User: The target is a CENP-V/GFA domain-containing protein from Apatococcus, possibly just one domain of it. The binder is a 69-residue minibinder.

Target sequence: MFSSVKQASSDQNADEESKTRPPYTVSPEAREPFQRKYTGACYCGNVEIAASGDPVDVRVCHCHSCQRTHGASYQWSAFFKKDQVLFTKGLDSLEFYNTETRTPHHKLPVKILCKDCHAPVGDEGRNMMLVFPTVFDWKDGKMPDSFKPRCHMFYGDRTFDIQDGVPKFEGMKDDSEMLPECADG

Starting binder: GELAELKREIRELAENLEDEEDYKELIKVMKKYFKEYRKRRKKGIDSENFFEFMAIISMSIWADYEYLN

Predicted complex (target, then binder):
């Protein structure tokens, strides 16, 4: 009997599907082993989210679209592989906003928010899930170093100088010139 | 204009994104778009009516490409 061969093939298919699986359509079987290293919520608490490990990258985007869509000076994003993220509560409270079409069209890439309090939680890509770090409830109130920004993008659009010693790019990371932290530099 | 044509091309490529080669082509066109966009911004050409939606989309697409493996 060669059930082990079928098992290995099935595991490979499951691994490929898990890389693109939305964090809000996870089966009970996949939820069981999910490690909740970090947990967080929207403002009203109706949406809860967990991450199973550290982000693979963390960036700040200063572009005008990020400013306007967030009502903030910039968008701060922790980059996770899609299988590192799980929505643990409030699947019926999720709202999707497509920034390309400026409509609630559920088409990737898409912004995910709580429909009740309107707090943005992250941006969903095909393989990656970007989570906004301030949704997390840090143990002892301390943000881990792994969530500190590692670069700034579209820094020319910044609302003020950021003197954190981290690389600043005029456009996308490693695809544009680096800028000094201060205009008067 | 060229910015509008690049935006349309990006939308078409993003609609049919399937494998690594599709990502490579999309990233190439997005680089042209951002280069042209930044050129216009430095010259003071209007941006209030044309949010650079591509920056938000590009973070997700760039992340998808950079961390495929």
């Amino acid at each position: 009997m060669f059930s082990s061969v079928k098992q290995a093939s099935s595991d490979q298919n499951a691994d490929e599907e898990s890389k693109t699986r939305p964090p809000y359509t996870v089966s009970p079987e996949a939820r069981e082993p999910f490690q909740r290293k970090y947990t967080g919520a929207c403002y009203c608490g109706n949406v809860e989210i967990a991450a199973s490990g550290d982000p693979v990258d963390v960036r700040v985007c200063h572009c005008h679209s990020c400013q306007r869509t967030h009502g903030a000076s910039y968008q701060w994003s922790a980059f996770f592989k899609k299988d590192q993220v799980l929505f643990t509560k409030g699947l019926d409270s999720l709202e999707f906003y497509n920034t390309e079409t400026r409509t609630p069209h559920h088409k990737l890439p898409v912004k995910i928010l709580c429909k009740d309090c309107h707090a943005p939680v992250g941006d969903e890509g095909r393989n990656m899930m970007l989570v906004f770090p301030t949704v997390f409830d840090w143990k002892d109130g301390k943000m881990p170093d792994s969530f500190k920004p590692r670069c700034h993008m579209f820094y020319g659009d910044r609302t003020f100088d950021i003197q954190d010693g981290v690389p600043k790019f005029e456009g996308m990371k490693d695809d544009s010139e680096m800028l000094p932290e201060c205009a008067d530099g | 204009g060229e910015l509008a044509e690049l935006k349309r091309e990006i939308r078409e490529l993003a609609e049919n994104l399937e494998d690594e080669e599709d990502y490579k082509e999309l990233i190439k066109v997005m680089k042209k778009y951002f280069k042209e966009y930044r050129k216009r911004r430095k010259k003071g050409i209007d941006s209030e009516n044309f949010f650079e939606f591509m920056a938000i989309i590009s973070m997700s697409i760039w992340a998808d490409y950079e961390y495929l493996n």

What is the site like?

Advisor: It combines strands, helical segments and loops. Hydrophobic target residues such as F79, M128, F154 and M172 lie among charged ones such as R59, E100, R102 and D175. All structures and binding outcomes here are computed rather than measured.

User: Is it correct to say that Y67F outperforms the starting binder?

Advisor: No, predicted performance is on par, so the start remains the running best. Binder Y67, just past helix 3, rests against target V56 and M128 and hydrogen-bonds to D57. Phenylalanine keeps the packing but lacks the hydroxyl, which seems dispensable here.

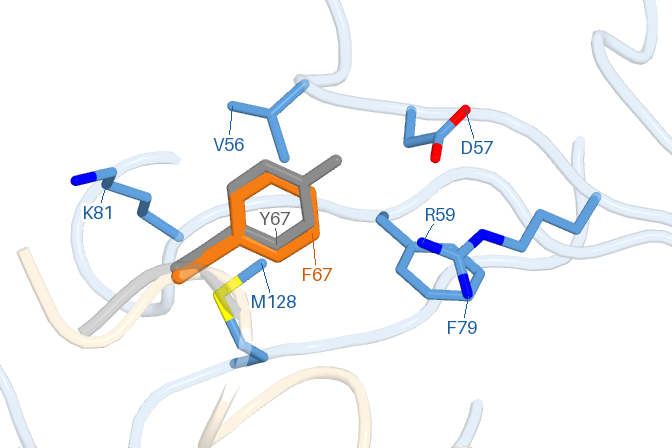
Y67F is shown near target V56, D57 and M128, with the old side chain gray, the new one orange and target residues blue. Here and below, any dashes link polar atoms that lie close in one sampled model; the text counts only contacts that most of the models share.

User: Does Y67W strengthen or weaken the complex?

Advisor: It is predicted to weaken it. Tryptophan still meets target V56 and M128, but the hydrogen bonds to D57 and K81 disappear. The larger ring may fit this spot less well.

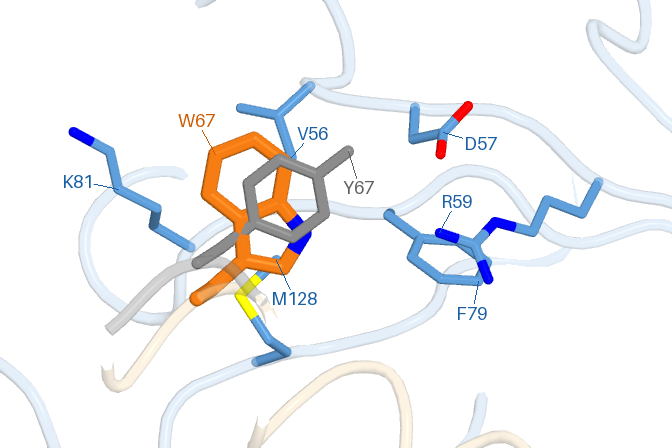
Y67W is shown beside target V56, D57, K81 and M128.

User: Does F53Y compromise binding?

Advisor: No, it matches the running best in the prediction and is not kept. At the start of binder helix 3, either ring lies against target E100. A backbone hydrogen bond to target S65 is lost, and the added hydroxyl finds no partner.

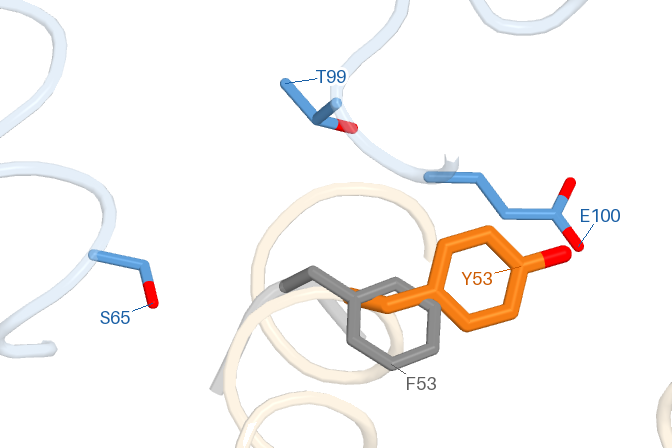
F53Y is shown with target S65, T99 and E100.

User: Evaluate how D64L affects this binder.

Advisor: It is expected to underperform by a wide margin. Binder D64, on helix 3, hydrogen-bonds to the backbone of target R126, N127 and M128. A carboxylate suits backbone NH groups, whereas leucine cannot accept their hydrogen bonds. That may be why this variant cannot be placed reliably on the target.

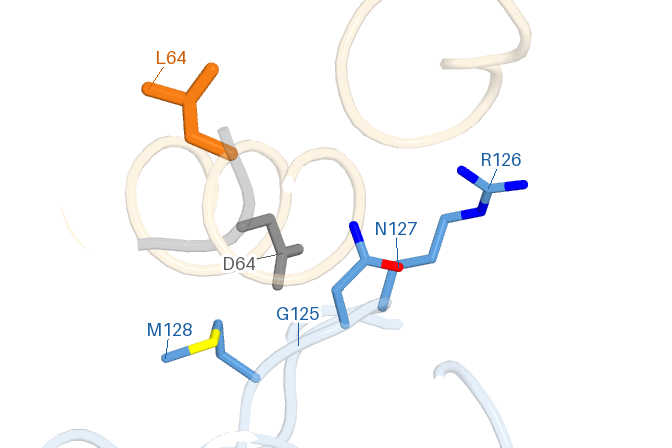
D64L is laid onto the earlier pose beside target G125, R126, N127 and M128.

User: Does W62Q outperform the running best?

Advisor: Yes, predicted binding improves, and it becomes the running best. On helix 3, binder W62 lies against target M172 and D175. Glutamine keeps the M172 contact and hydrogen-bonds to target R59, D175 and the K173 backbone, so an amide seems better matched to these polar surroundings. The binder also shifts, bringing its M30 against target M172.

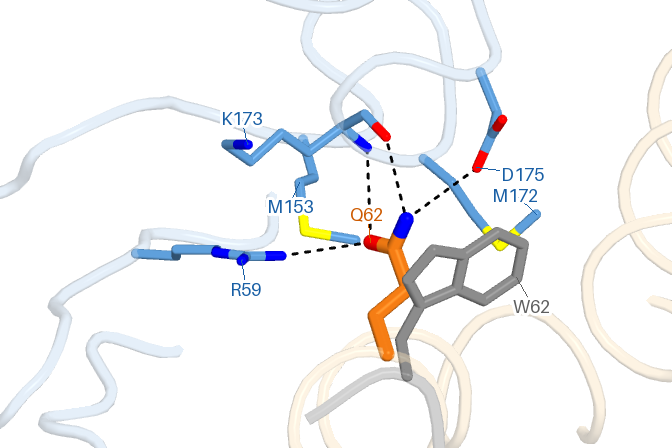
W62Q is shown among target R59, M172, K173 and D175.

User: With W62Q in place, does Y67F strengthen or weaken the complex?

Advisor: It weakens the modelled complex greatly and is dropped. The ring still touches target V56, D57, F79 and M128, but loses its hydrogen bond to D57. The starting binder tolerates that same loss, so the contacts do not fully explain the difference.

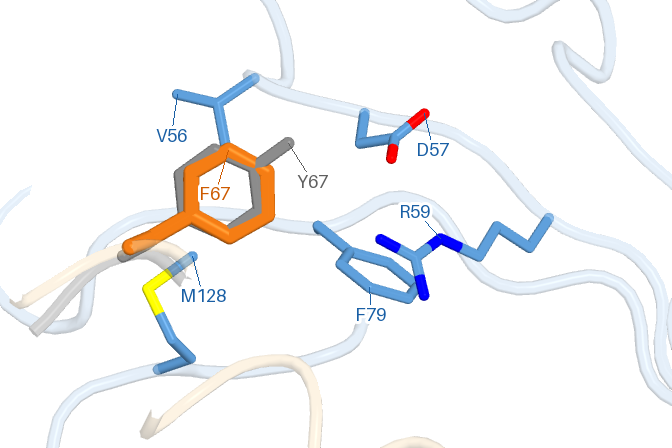
Y67F is shown with target V56, D57, F79 and M128.

User: Does K35R compromise binding?

Advisor: Yes, predicted binding suffers. Neither lysine nor arginine at this helix 2 position makes lasting contact with the target. Binder E15 even gains a salt bridge to target K107, so the contacts leave the decline unexplained.

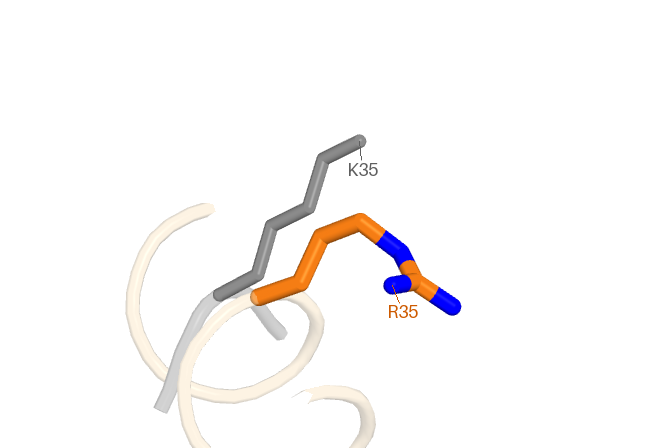
K35R is shown with no target residue close enough to draw.

User: How does N49D+F50K+F53R compare with the running best?

Advisor: It is predicted to outperform it, and all three mutations carry forward. In the binder loop before helix 3, D49 turns a glancing contact with target R102 into a salt bridge. K50 grazes target H64, where F50 has no steady partner. Binder R53 keeps the packing on target E100 and adds a hydrogen bond to its backbone, though it also sits against the like-charged R102.

Elsewhere, binder R11, E15 and R41 gain salt bridges to target E100, K107 and D157, respectively. Better charge pairing is a plausible cause, but no single mutation can take the credit.

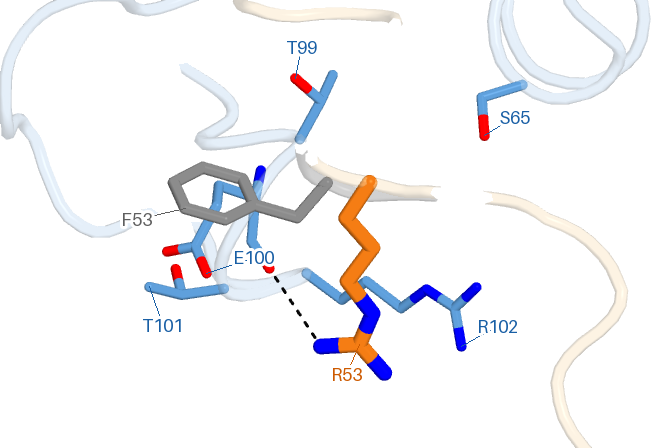
F53R is shown near target T99, E100, T101 and R102.

User: On this background, is it correct that Y67F outperforms the running best?

Advisor: No, computed performance is on par, and tyrosine stays. Phenylalanine again gives up the hydrogen bond to target D57 and keeps its packing on V56 and M128, while gaining a backbone hydrogen bond to target N127. The hydroxyl's value appears to depend on the rest of the binder.

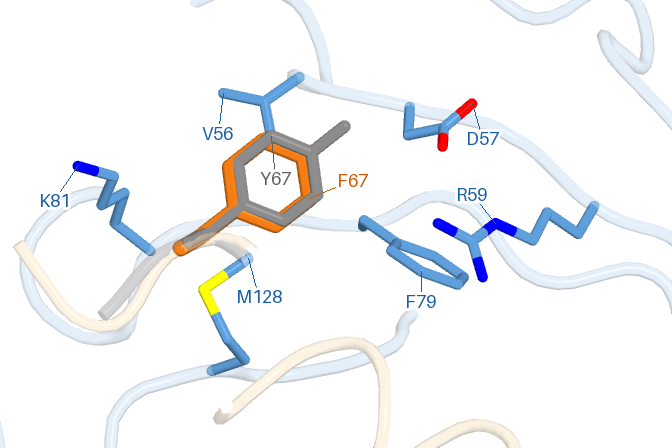
Y67F is shown alongside target V56, D57, F79 and M128.

User: Does F34V strengthen or weaken the complex?

Advisor: It is predicted to weaken it severely. From helix 2, binder F34 spans target F154 and M172, while valine reaches only F154. The pose shifts, and salt bridges to target E100, R102 and K107 are lost. The large ring probably helps seat the whole binder.

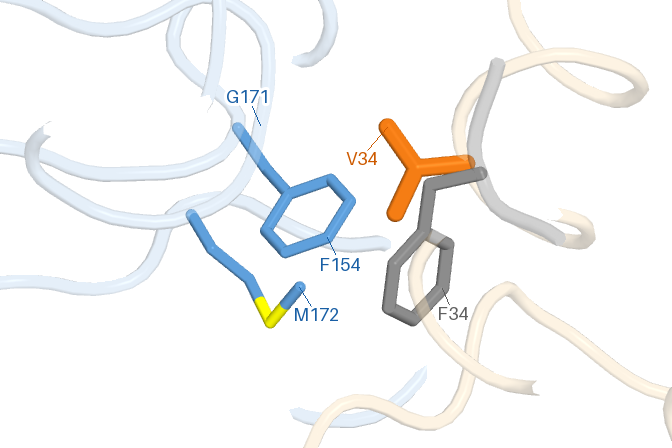
F34V is shown with target F154, G171 and M172.

User: Does S47L compromise binding?

Advisor: No, it is a predicted improvement and joins the running best. This binder loop position has no steady contact with the target as either serine or leucine. Binder R38 gains a salt bridge to target D157, so the effect may be indirect, but the contacts do not show how it arises.

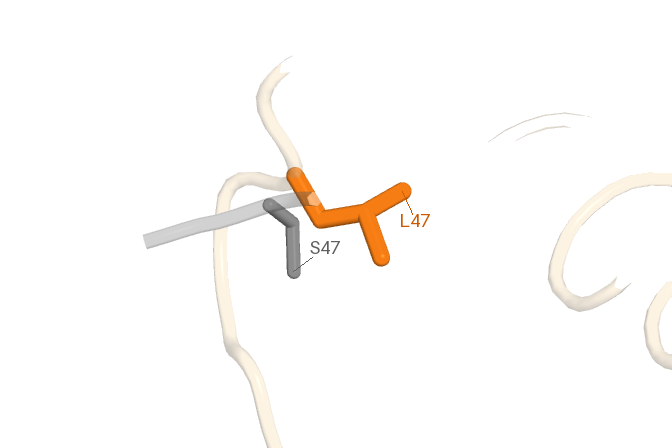
S47L is shown with no target residue within drawing range.

User: Evaluate S60H against the running best.

Advisor: It is expected to underperform. Binder S60, in the middle of helix 3, touches target P109. Histidine also reaches target D123, G125 and L130, but binder I56 loses contact with target T69, and binder M59 with target R59 and C61. The extra bulk may gain contacts at its neighbours' expense in this setting.

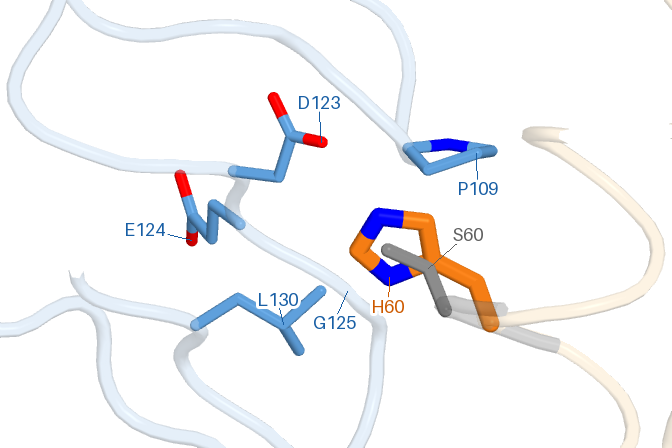
S60H is shown among target P109, D123, G125 and L130.

User: Does S60H+E66D+Y67F outperform the running best?

Advisor: No, it is predicted to be on par and is not kept. Binder H60 still meets target P109 and now hydrogen-bonds to D123. Binder D66 keeps the salt bridge to target R59 without E66's closeness to the negative D57, and binder F67 packs as tyrosine does. The combination seems to offset the cost of S60H alone, though which companion mutation matters is unclear.

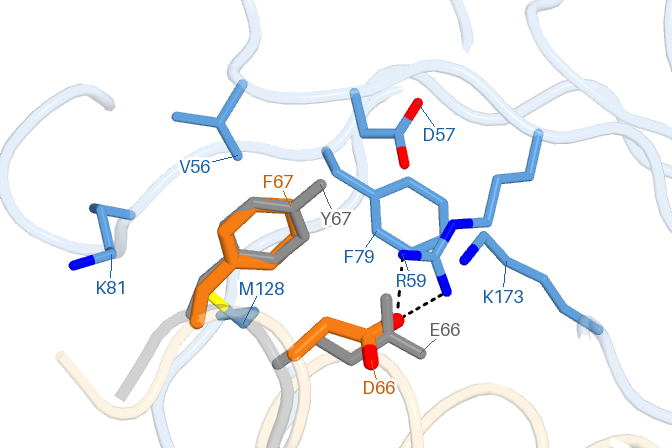
E66D+Y67F is shown near target V56, D57, R59 and M128.

User: Does I57T strengthen or weaken the complex?

Advisor: It weakens it sharply in the prediction. On helix 3, binder I57 sits against target E100 and P109, which the smaller, more polar threonine only brushes. Binder R53 also loses its packing on target R102. This spot probably needs a substantial hydrophobic side chain.

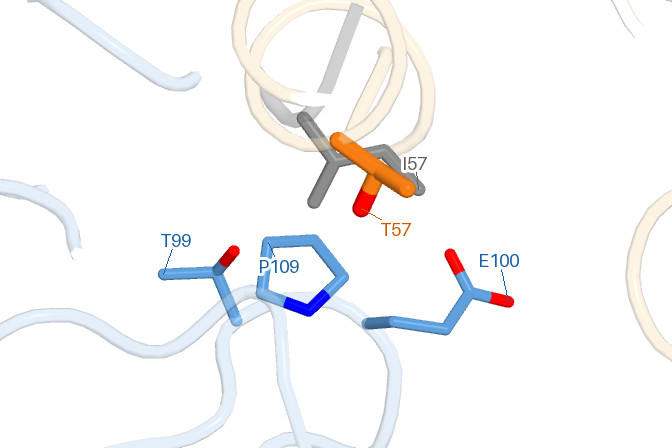
I57T is shown with target T99, E100 and P109.

User: Does E66D alone compromise binding?

Advisor: No, its computed binding matches the running best, which stays unchanged. Either acid at the end of helix 3 pairs with target R59. The shorter aspartate avoids the like charge of target D57, with no evident net benefit.

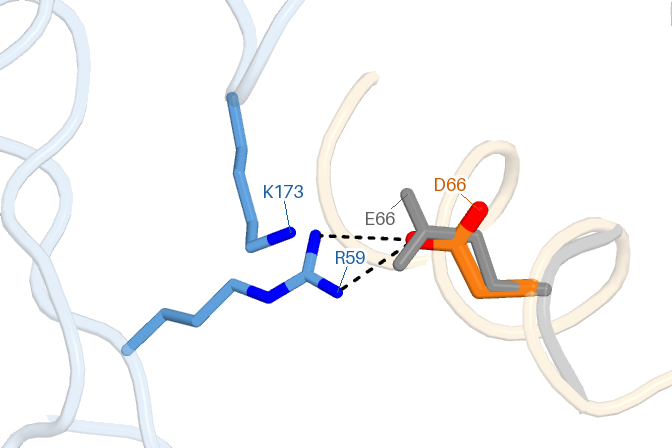
E66D is shown beside target R59 and K173.

User: How does D64S affect the binder?

Advisor: It is predicted to fall far below the running best. Serine loses aspartate's hydrogen bonds to the backbone of target R126, N127 and M128, barely reaches that segment, and the pose shifts. Taken with D64L, this suggests that aspartate's reach and charge matter, and that polarity alone is not enough.

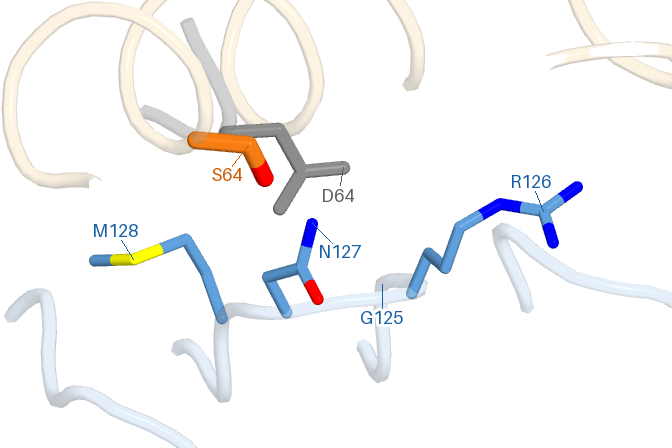
D64S is shown with target G125, R126, N127 and M128.

User: Which design is best overall?

Advisor: The one carrying S47L+N49D+F50K+F53R+W62Q. Its predicted binding is far better than the starting binder's, and its interface is modelled with confidence.

Final binder: GELAELKREIRELAENLEDEEDYKELIKVMKKYFKEYRKRRKKGIDLEDKFERMAIISMSIQADYEYLN

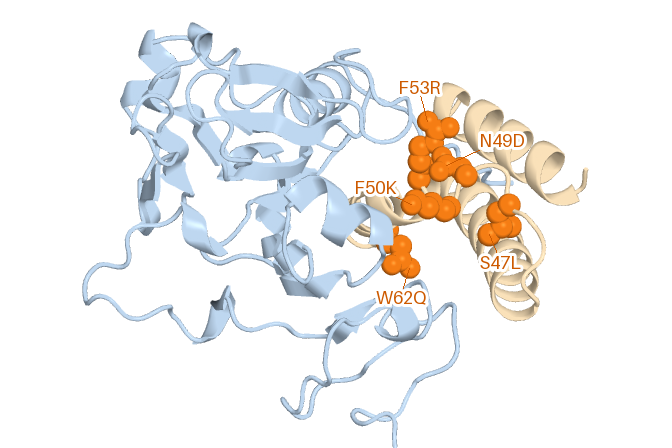
The whole final complex is shown with the target pale blue, the binder pale orange and side chains that differ from the start as orange spheres.

User: What does this target want from a binder?

Advisor: The predictions favor aspartate at binder position 64 for the target backbone from R126 to M128, a large hydrophobic ring at 34 across target F154 and M172, and isoleucine at 57 against target E100 and P109. Binder I56, M59 and A63 also pack into the site, though no variant tests them.

Around that core, they favor glutamine at binder position 62, hydrogen-bonding to target R59, K173 and D175. They also favor binder D49, K50 and R53 as a set, and leucine at 47 for unclear reasons. Either acid serves at binder position 66, and tyrosine is the most dependable residue tried at 67.

The binder changes to avoid, by these predictions, are removing the carboxylate at 64, shrinking 34 or 57, and introducing tryptophan at 67, arginine at 35, or histidine at 60 on its own.